Client: How does a binder suit a site that mixes greasy helical side chains, charged groups and exposed backbone? The target is an archaeal type 1 glutamine amidotransferase, and the binder is a nanobody.

Target sequence: MKLLAIENAKGEHLGYFETLAEARGIEVKYRRLWKGDNIEGAMRYDLAVILGGPMSVNEEEKFPYLAEEKSFIKRTIGADKPLLGICLGSQLIASALGAEVYPSKGKGRELGWYPLRLTEEGKKDIALSEFPESFDVFQWHGETFDLPENAILLASSELYKNQAFRIGKSYALQFHFEVTWDMILDWSKGAPEIRDMITRIKDEKLEELNSKAEIFFDRWLEIAGI

Starting nanobody: EVQLVESGGGLVQPGGSLRLSCAASGYTYRIVFTGWYRQAPGKGREFVAAIFSNGNSAYADSVKGRFTISRDNSKNTVYLQMNSLRAEDTAVYYCAAVDWDTLKLDYWGQGTQVTVSS

Backbone model:
Amino acid sequence: MKLLAIENAKGEHLGYFETLAEARGIEVKYRRLWKGDNIEGAMRYDLAVILGGPMSVNEEEKFPYLAEEKSFIKRTIGADKPLLGICLGSQLIASALGAEVYPSKGKGRELGWYPLRLTEEGKKDIALSEFPESFDVFQWHGETFDLPENAILLASSELYKNQAFRIGKSYALQFHFEVTWDMILDWSKGAPEIRDMITRIKDEKLEELNSKAEIFFDRWLEIAGI
Amino acid sequence: EVQLVESGGGLVQPGGSLRLSCAASGYTYRIVFTGWYRQAPGKGREFVAAIFSNGNSAYADSVKGRFTISRDNSKNTVYLQMNSLRAEDTAVYYCAAVDWDTLKLDYWGQGTQVTVSS
Repeated sequence: MKLLAIENAKGEHLGYFETLAEARGIEVKYRRLWKGDNIEGAMRYDLAVILGGPMSVNEEEKFPYLAEEKSFIKRTIGADKPLLGICLGSQLIASALGAEVYPSKGKGRELGWYPLRLTEEGKKDIALSEFPESFDVFQWHGETFDLPENAILLASSELYKNQAFRIGKSYALQFHFEVTWDMILDWSKGAPEIRDMITRIKDEKLEELNSKAEIFFDRWLEIAGI
Repeated sequence: EVQLVESGGGLVQPGGSLRLSCAASGYTYRIVFTGWYRQAPGKGREFVAAIFSNGNSAYADSVKGRFTISRDNSKNTVYLQMNSLRAEDTAVYYCAAVDWDTLKLDYWGQGTQVTVSS
């Protein structure tokens, strides 16, 4: 079993999902687009994860590989192959399926630990059905997306209705299930007051998130037929 | 612009209670979190407690279990309930907020005095 990790920015890697994949004998391969890798031959992988980054999906002129990613997403979902998009990756999935992605102006950013609420469909979804109706997730985003046609909305936050959706075997998650403590510290370096607040809120939140990420990952493998 | 106005300070005996309020006005959607900071005479300013718009909160170790931060979104107001007050809690208490764009503590109130004395 081979998992492709499409990395859009340094420091936005698979995190805890890499640990989970390795523990299950899944070979992880990175395509680091920020350092000049391409995604040619990406369709031959059993699983794919599109990771986060600071760019907007609308910046194809500055980052031409975003167009390549959108093409890959369309082909992957059209072939009913398993795909996971996290943060920017979720926005790329939404955009590739024709939905708009836009800044969160007027609603505020979600930076740090925020409650996520499952929709009625989220409560039934095989990957999420074991979770409580509300639980905390790690957020680090300044843009949001509209729901693509035929997508099933799985989760919302107080500020943003569209936090997670499924289409076929593929998931788009605005929040970060994959995050490790080192990633949190790295991402929050430039915002010391936010970083201080995040570190004080409770160390247990990450452990609780990682436990749910493991359940999600295993259920997603089941959906993929692995 | 965001404006923050504190109220509720005063003189109280050791073991007593006070409730501070921080009313926000202006472009309050710019606030990521609101916190309480305090400064005793001759000392630097120190963190007391903070709350995000979603209700998640954090506390300095020195006040944990005695102070509770809360918010009323309908009033754009953050509260600090201070119980079991001690002499070392004597300070000017400032309400402050982090701006969503700069990610810095850009907004500060004028401060309210809390004095714990027998």

Consultant: In general, it must cover nonpolar surface while leaving polar groups a partner or access to water. All structures and binding effects here are computed, not measured. Numbering runs sequentially along each chain, without an antibody scheme.

Client: What happens in the first round, with N54S in CDR2 and W100F in CDR3?

Consultant: Computed binding goes up, and both substitutions enter the working design. Ser54 keeps the hydrogen bond to the backbone of target Trp113 but stops touching Pro115. Phe100 retains tryptophan's contacts and adds packing against target Arg109. Binder Ser53 and Asn56 gain hydrogen bonds to target Tyr114 and Lys205, respectively. This round cannot apportion the credit.

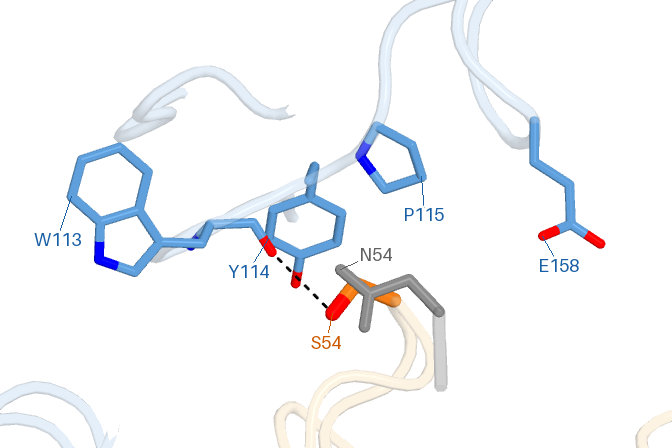
N54S, with the old side chain gray, the new one orange, and target Trp113, Tyr114, Pro115 and Glu158 blue. Only one of the repeated predictions is pictured each time, with dashes for its possible hydrogen bonds; only those that persist from model to model count as bonds in the text.

Client: What about F33H in CDR1 with L103V in CDR3?

Consultant: The pair is computed to be highly unfavorable and is dropped. Phe33 lies against target Glu193, Ile194 and Met197, and Leu103 against Ala191 and Ile194. The variant cannot be placed reliably, so lost nonpolar coverage is only a guess.

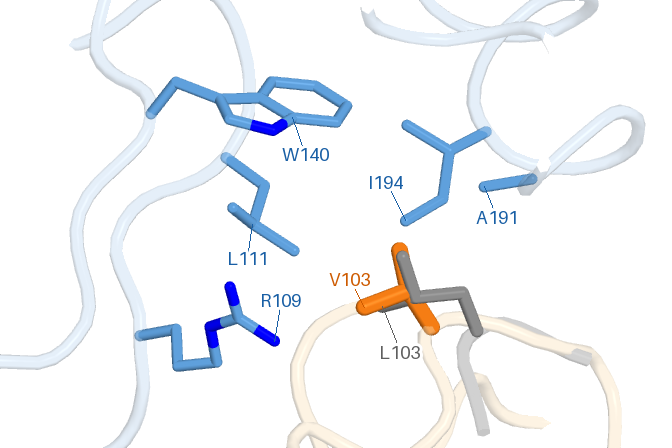
L103V near target Ala191 and Ile194.

Client: And S54M?

Consultant: Computed binding goes down, so serine stays. Methionine reaches target Glu158 and Leu159 but gives up the Trp113 backbone bond, and binder Ser53 loses its bond to Tyr114. The new packing apparently cannot repay those losses.

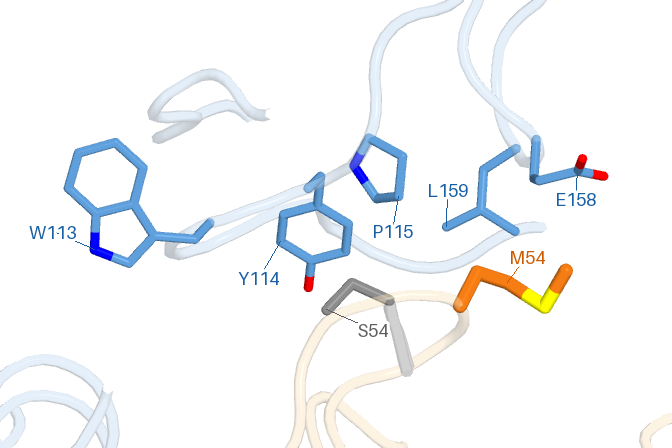
S54M near target Trp113, Tyr114, Glu158 and Leu159.

Client: How does L103W fare?

Consultant: It is expected to be a much weaker binder, and leucine remains. No dependable structure emerges, though the indole may be too bulky for leucine's place beside target Ala191 and Ile194.

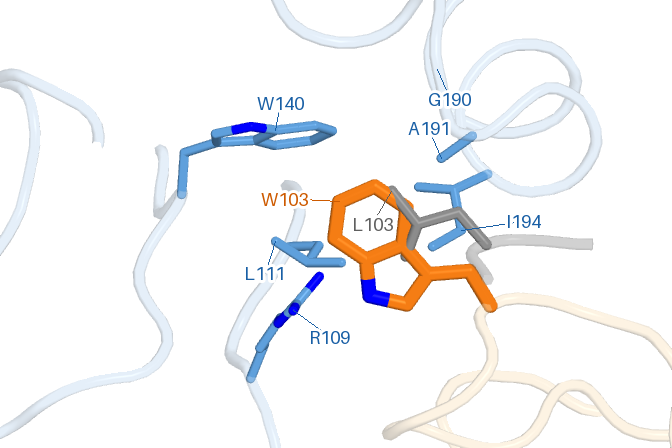
L103W near target Gly190, Ala191 and Ile194.

Client: What do S53P and N56D do in CDR2?

Consultant: Together they are computed to be unfavorable, and neither is kept. Proline still touches target Tyr114 but cannot hydrogen-bond to it. Asp56 forms a salt bridge with target Lys205, yet sits near the like-charged Asp136. Binder positions 54 and 56 both lose their bonds to the Trp113 backbone.

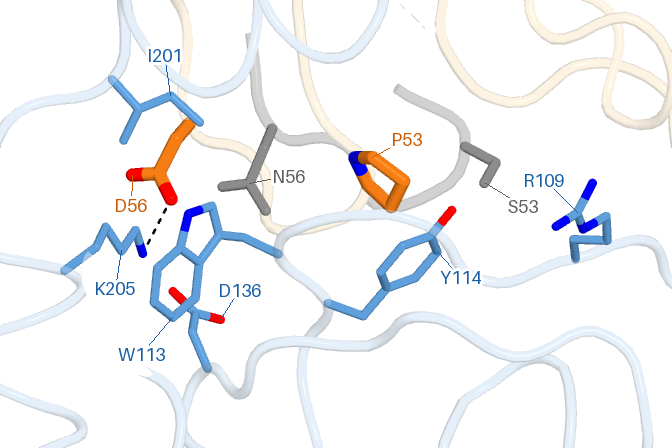
S53P and N56D near target Trp113, Tyr114, Asp136 and Lys205.

Client: What does F33Y give?

Consultant: A weaker binder is expected, so the working design stands. Tyrosine keeps phenylalanine's contacts with target Glu193 and Met197 but not Ile194. Despite some new packing elsewhere, binder Phe47 leaves Met197, and Asn56 loses its bond to target Lys205.

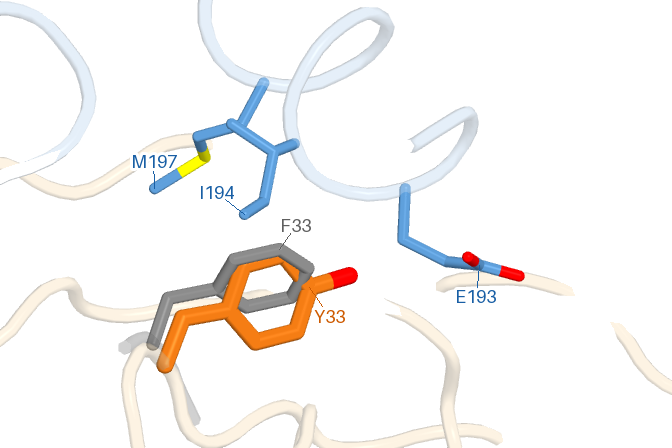
F33Y near target Glu193, Ile194 and Met197.

Client: And F52S, in CDR2?

Consultant: Computed binding goes down sharply, and the substitution is discarded. Phe52 rests on target Met197, which a small, polar serine probably cannot cover, although the variant's binding geometry is too uncertain to confirm this.

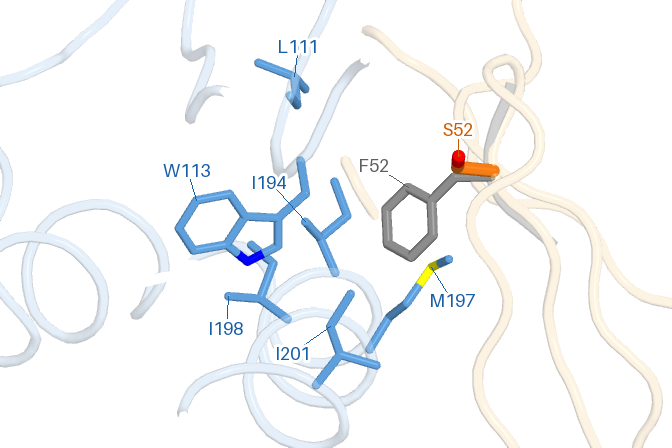
F52S near target Ile194, Met197 and Ile201.

Client: How about F33I?

Consultant: It is computed to be unfavorable and is set aside. Isoleucine touches target Ile194 and Met197 but misses Glu193, suggesting that a ring spans this stretch of helix better.

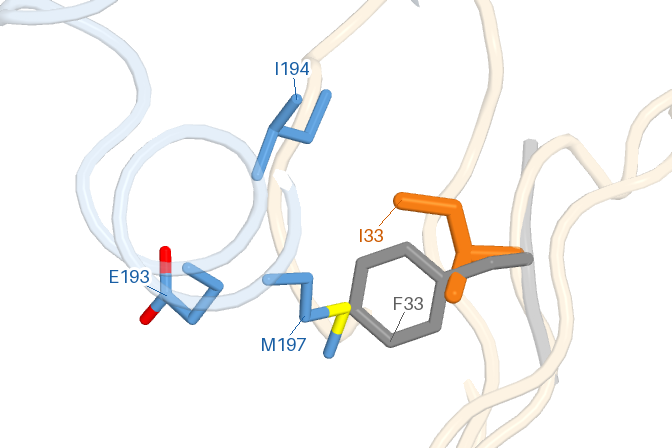
F33I near target Glu193, Ile194 and Met197.

Client: What comes of F52M?

Consultant: This is expected to be a stronger binder, and Met52 joins the working design. It contacts target Ile194 as well as Met197, perhaps because a flexible chain follows the helix more closely. Its neighbors adjust: binder Ala58 gains Met197 and Val98 gains Glu193, while Phe33 leaves Ile194 and Phe47 leaves Met197 and Arg200.

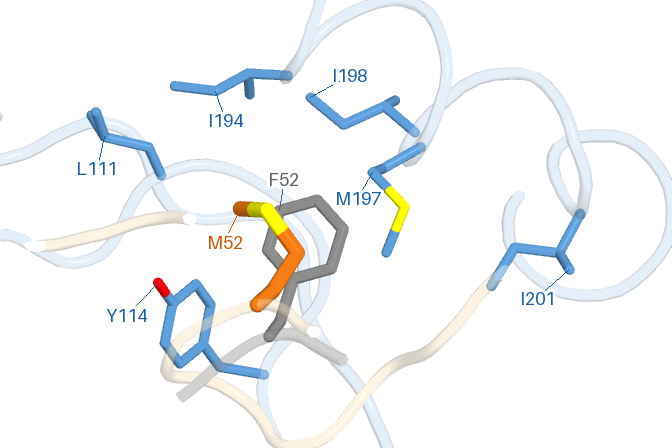
F52M near target Ile194, Met197 and Ile198.

Client: And S53P by itself?

Consultant: Computed binding goes down steeply, so Ser53 stays. Its hydrogen bond to target Tyr114 again gives way to simple packing, and binder Met52 loses Ile194. Proline may also constrain the loop awkwardly.

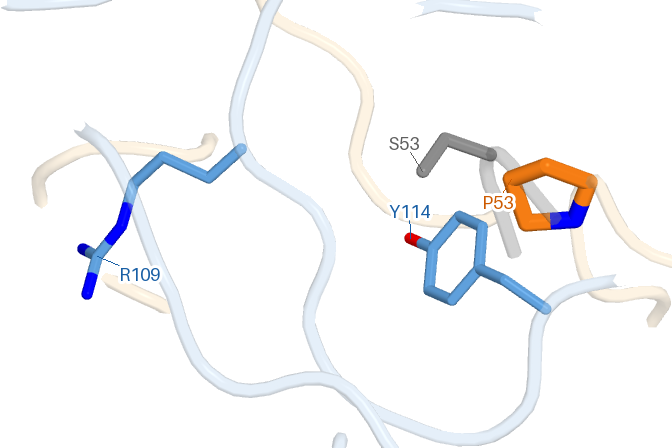
S53P near target Arg109 and Tyr114.

Client: What does L105F do in CDR3?

Consultant: It is computed to be strongly unfavorable and is not kept. Either side chain touches target Glu193. Elsewhere some contacts form and others vanish, including binder Met52's with Ile194, but this reshuffling does not clearly explain so large a drop.

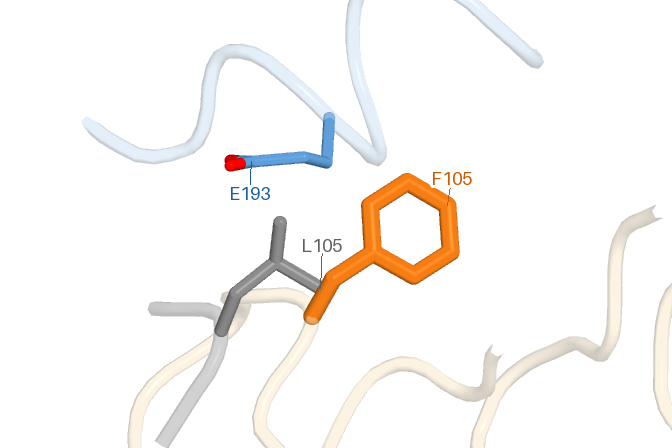
L105F beside target Glu193.

Client: What about F33Y on the current working design?

Consultant: Computed binding goes up substantially, and Tyr33 is carried forward. Both rings contact target Glu193 and Met197, and the only addition, binder Ala50 against Met197, hardly explains the size of the gain. The background differs from the earlier F33Y round only by F52M. Plausibly, with Met52 covering target Ile194, position 33 no longer has that contact to lose.

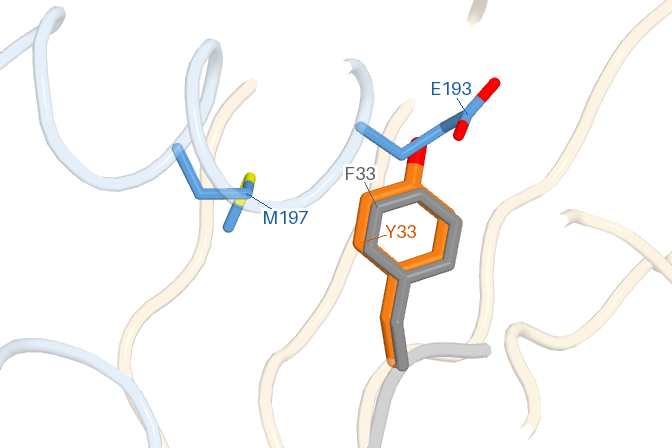
F33Y near target Glu193 and Met197.

Client: How do Y29T in CDR1 and L103D fare together?

Consultant: The variant is expected to be a weaker binder, so both are dropped. Where Tyr29 leans on target Gly106, Thr29 hydrogen-bonds to the backbone at Gly106 and Gly108. Asp103 keeps target Ala191 and adds a salt bridge to Arg109. However, binder Val32, Val98 and Phe100 each lose packing, and the new polar contacts may not repay the cost of shedding water.

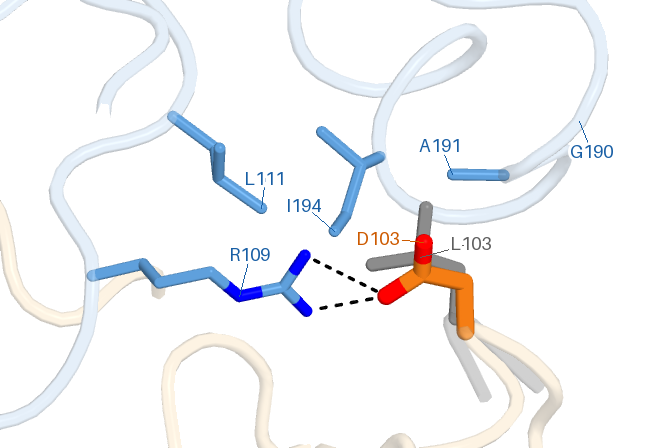
L103D near target Arg109 and Ala191.

Client: And Y29R with L103Y?

Consultant: That combination is computed to be very unfavorable, and neither is retained. Arg29 still touches target Gly106, Tyr103 extends beyond Ala191 to Leu111 and Gly190, and binder Asp101 gains a salt bridge with target Arg109. These added contacts leave the decline unexplained.

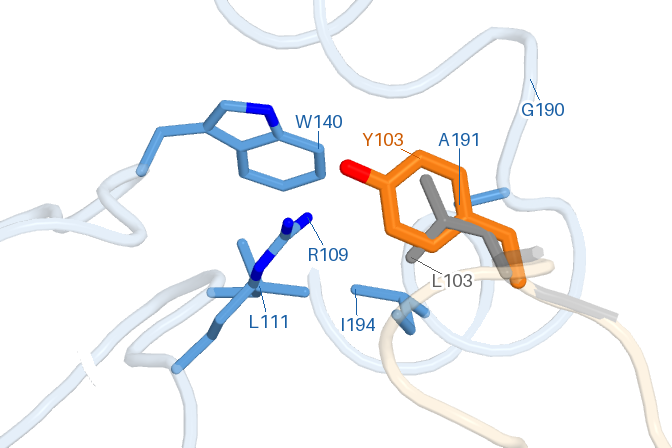
L103Y near target Leu111, Gly190 and Ala191.

Client: What does Y29W change?

Consultant: Computed binding is essentially unchanged, so Tyr29 stays. Tryptophan touches target Lys107 as well as Gly106, with no evident benefit.

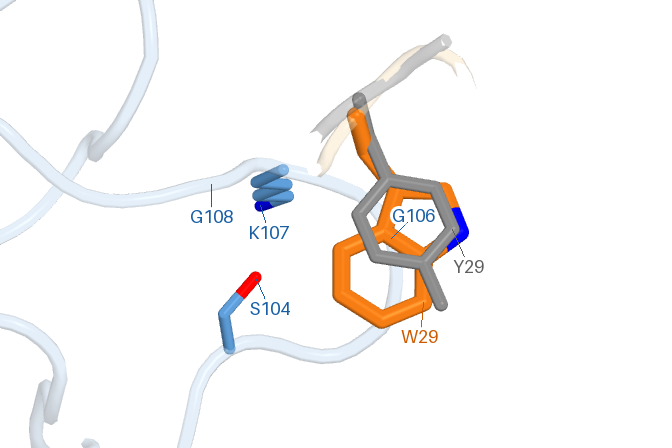
Y29W near target Gly106 and Lys107.

Client: What about S54N, restoring the starting residue?

Consultant: Computed binding goes down, and serine remains. Asparagine makes the same contacts with target Trp113 and Tyr114, but binder Asn56 loses its Trp113 backbone bond, and Val32 and Ala50 lose helix contacts. The smaller serine may let its neighbors settle better.

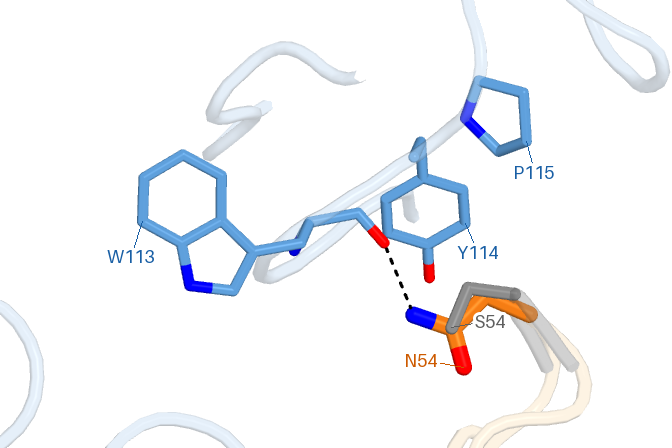
S54N near target Trp113, Tyr114 and Pro115.

Client: Which design is best overall?

Consultant: The one carrying F33Y, F52M, N54S and W100F. It is expected to be a much stronger binder than the start, and its interface is predicted with confidence.

Final sequence: EVQLVESGGGLVQPGGSLRLSCAASGYTYRIVYTGWYRQAPGKGREFVAAIMSSGNSAYADSVKGRFTISRDNSKNTVYLQMNSLRAEDTAVYYCAAVDFDTLKLDYWGQGTQVTVSS

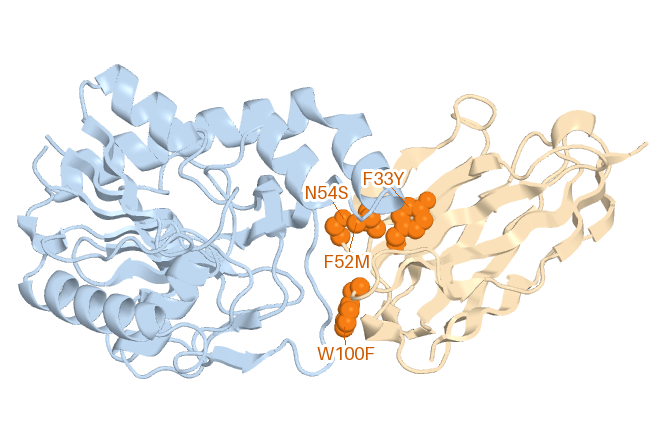
The final complex, with the target pale blue, the binder pale orange and side chains that differ from the start as orange spheres.

Client: So what does this target want from a binder?

Consultant: Over the target helix bearing Glu193, Ile194 and Met197, the predictions favor a flexible, nonpolar methionine at binder position 52 and an aromatic ring at 33, with tyrosine preferred only alongside Met52. At the target's Trp113 and Tyr114 strand, they favor small, neutral hydrogen-bonding residues: Ser53, Ser54 and Asn56.

In CDR3, Phe100 lies against target Gly108 and Arg109, though its own contribution is never isolated. Leucine remains the preferred choice at 103 and 105, while CDR1 position 29 accepts tyrosine or tryptophan.

The predictions argue against serine at 52, isoleucine at 33, proline at 53, longer side chains at 54, and aromatic bulk at 103 or 105. They also caution against counting on a new salt bridge, since each variant that gains one has lower computed binding.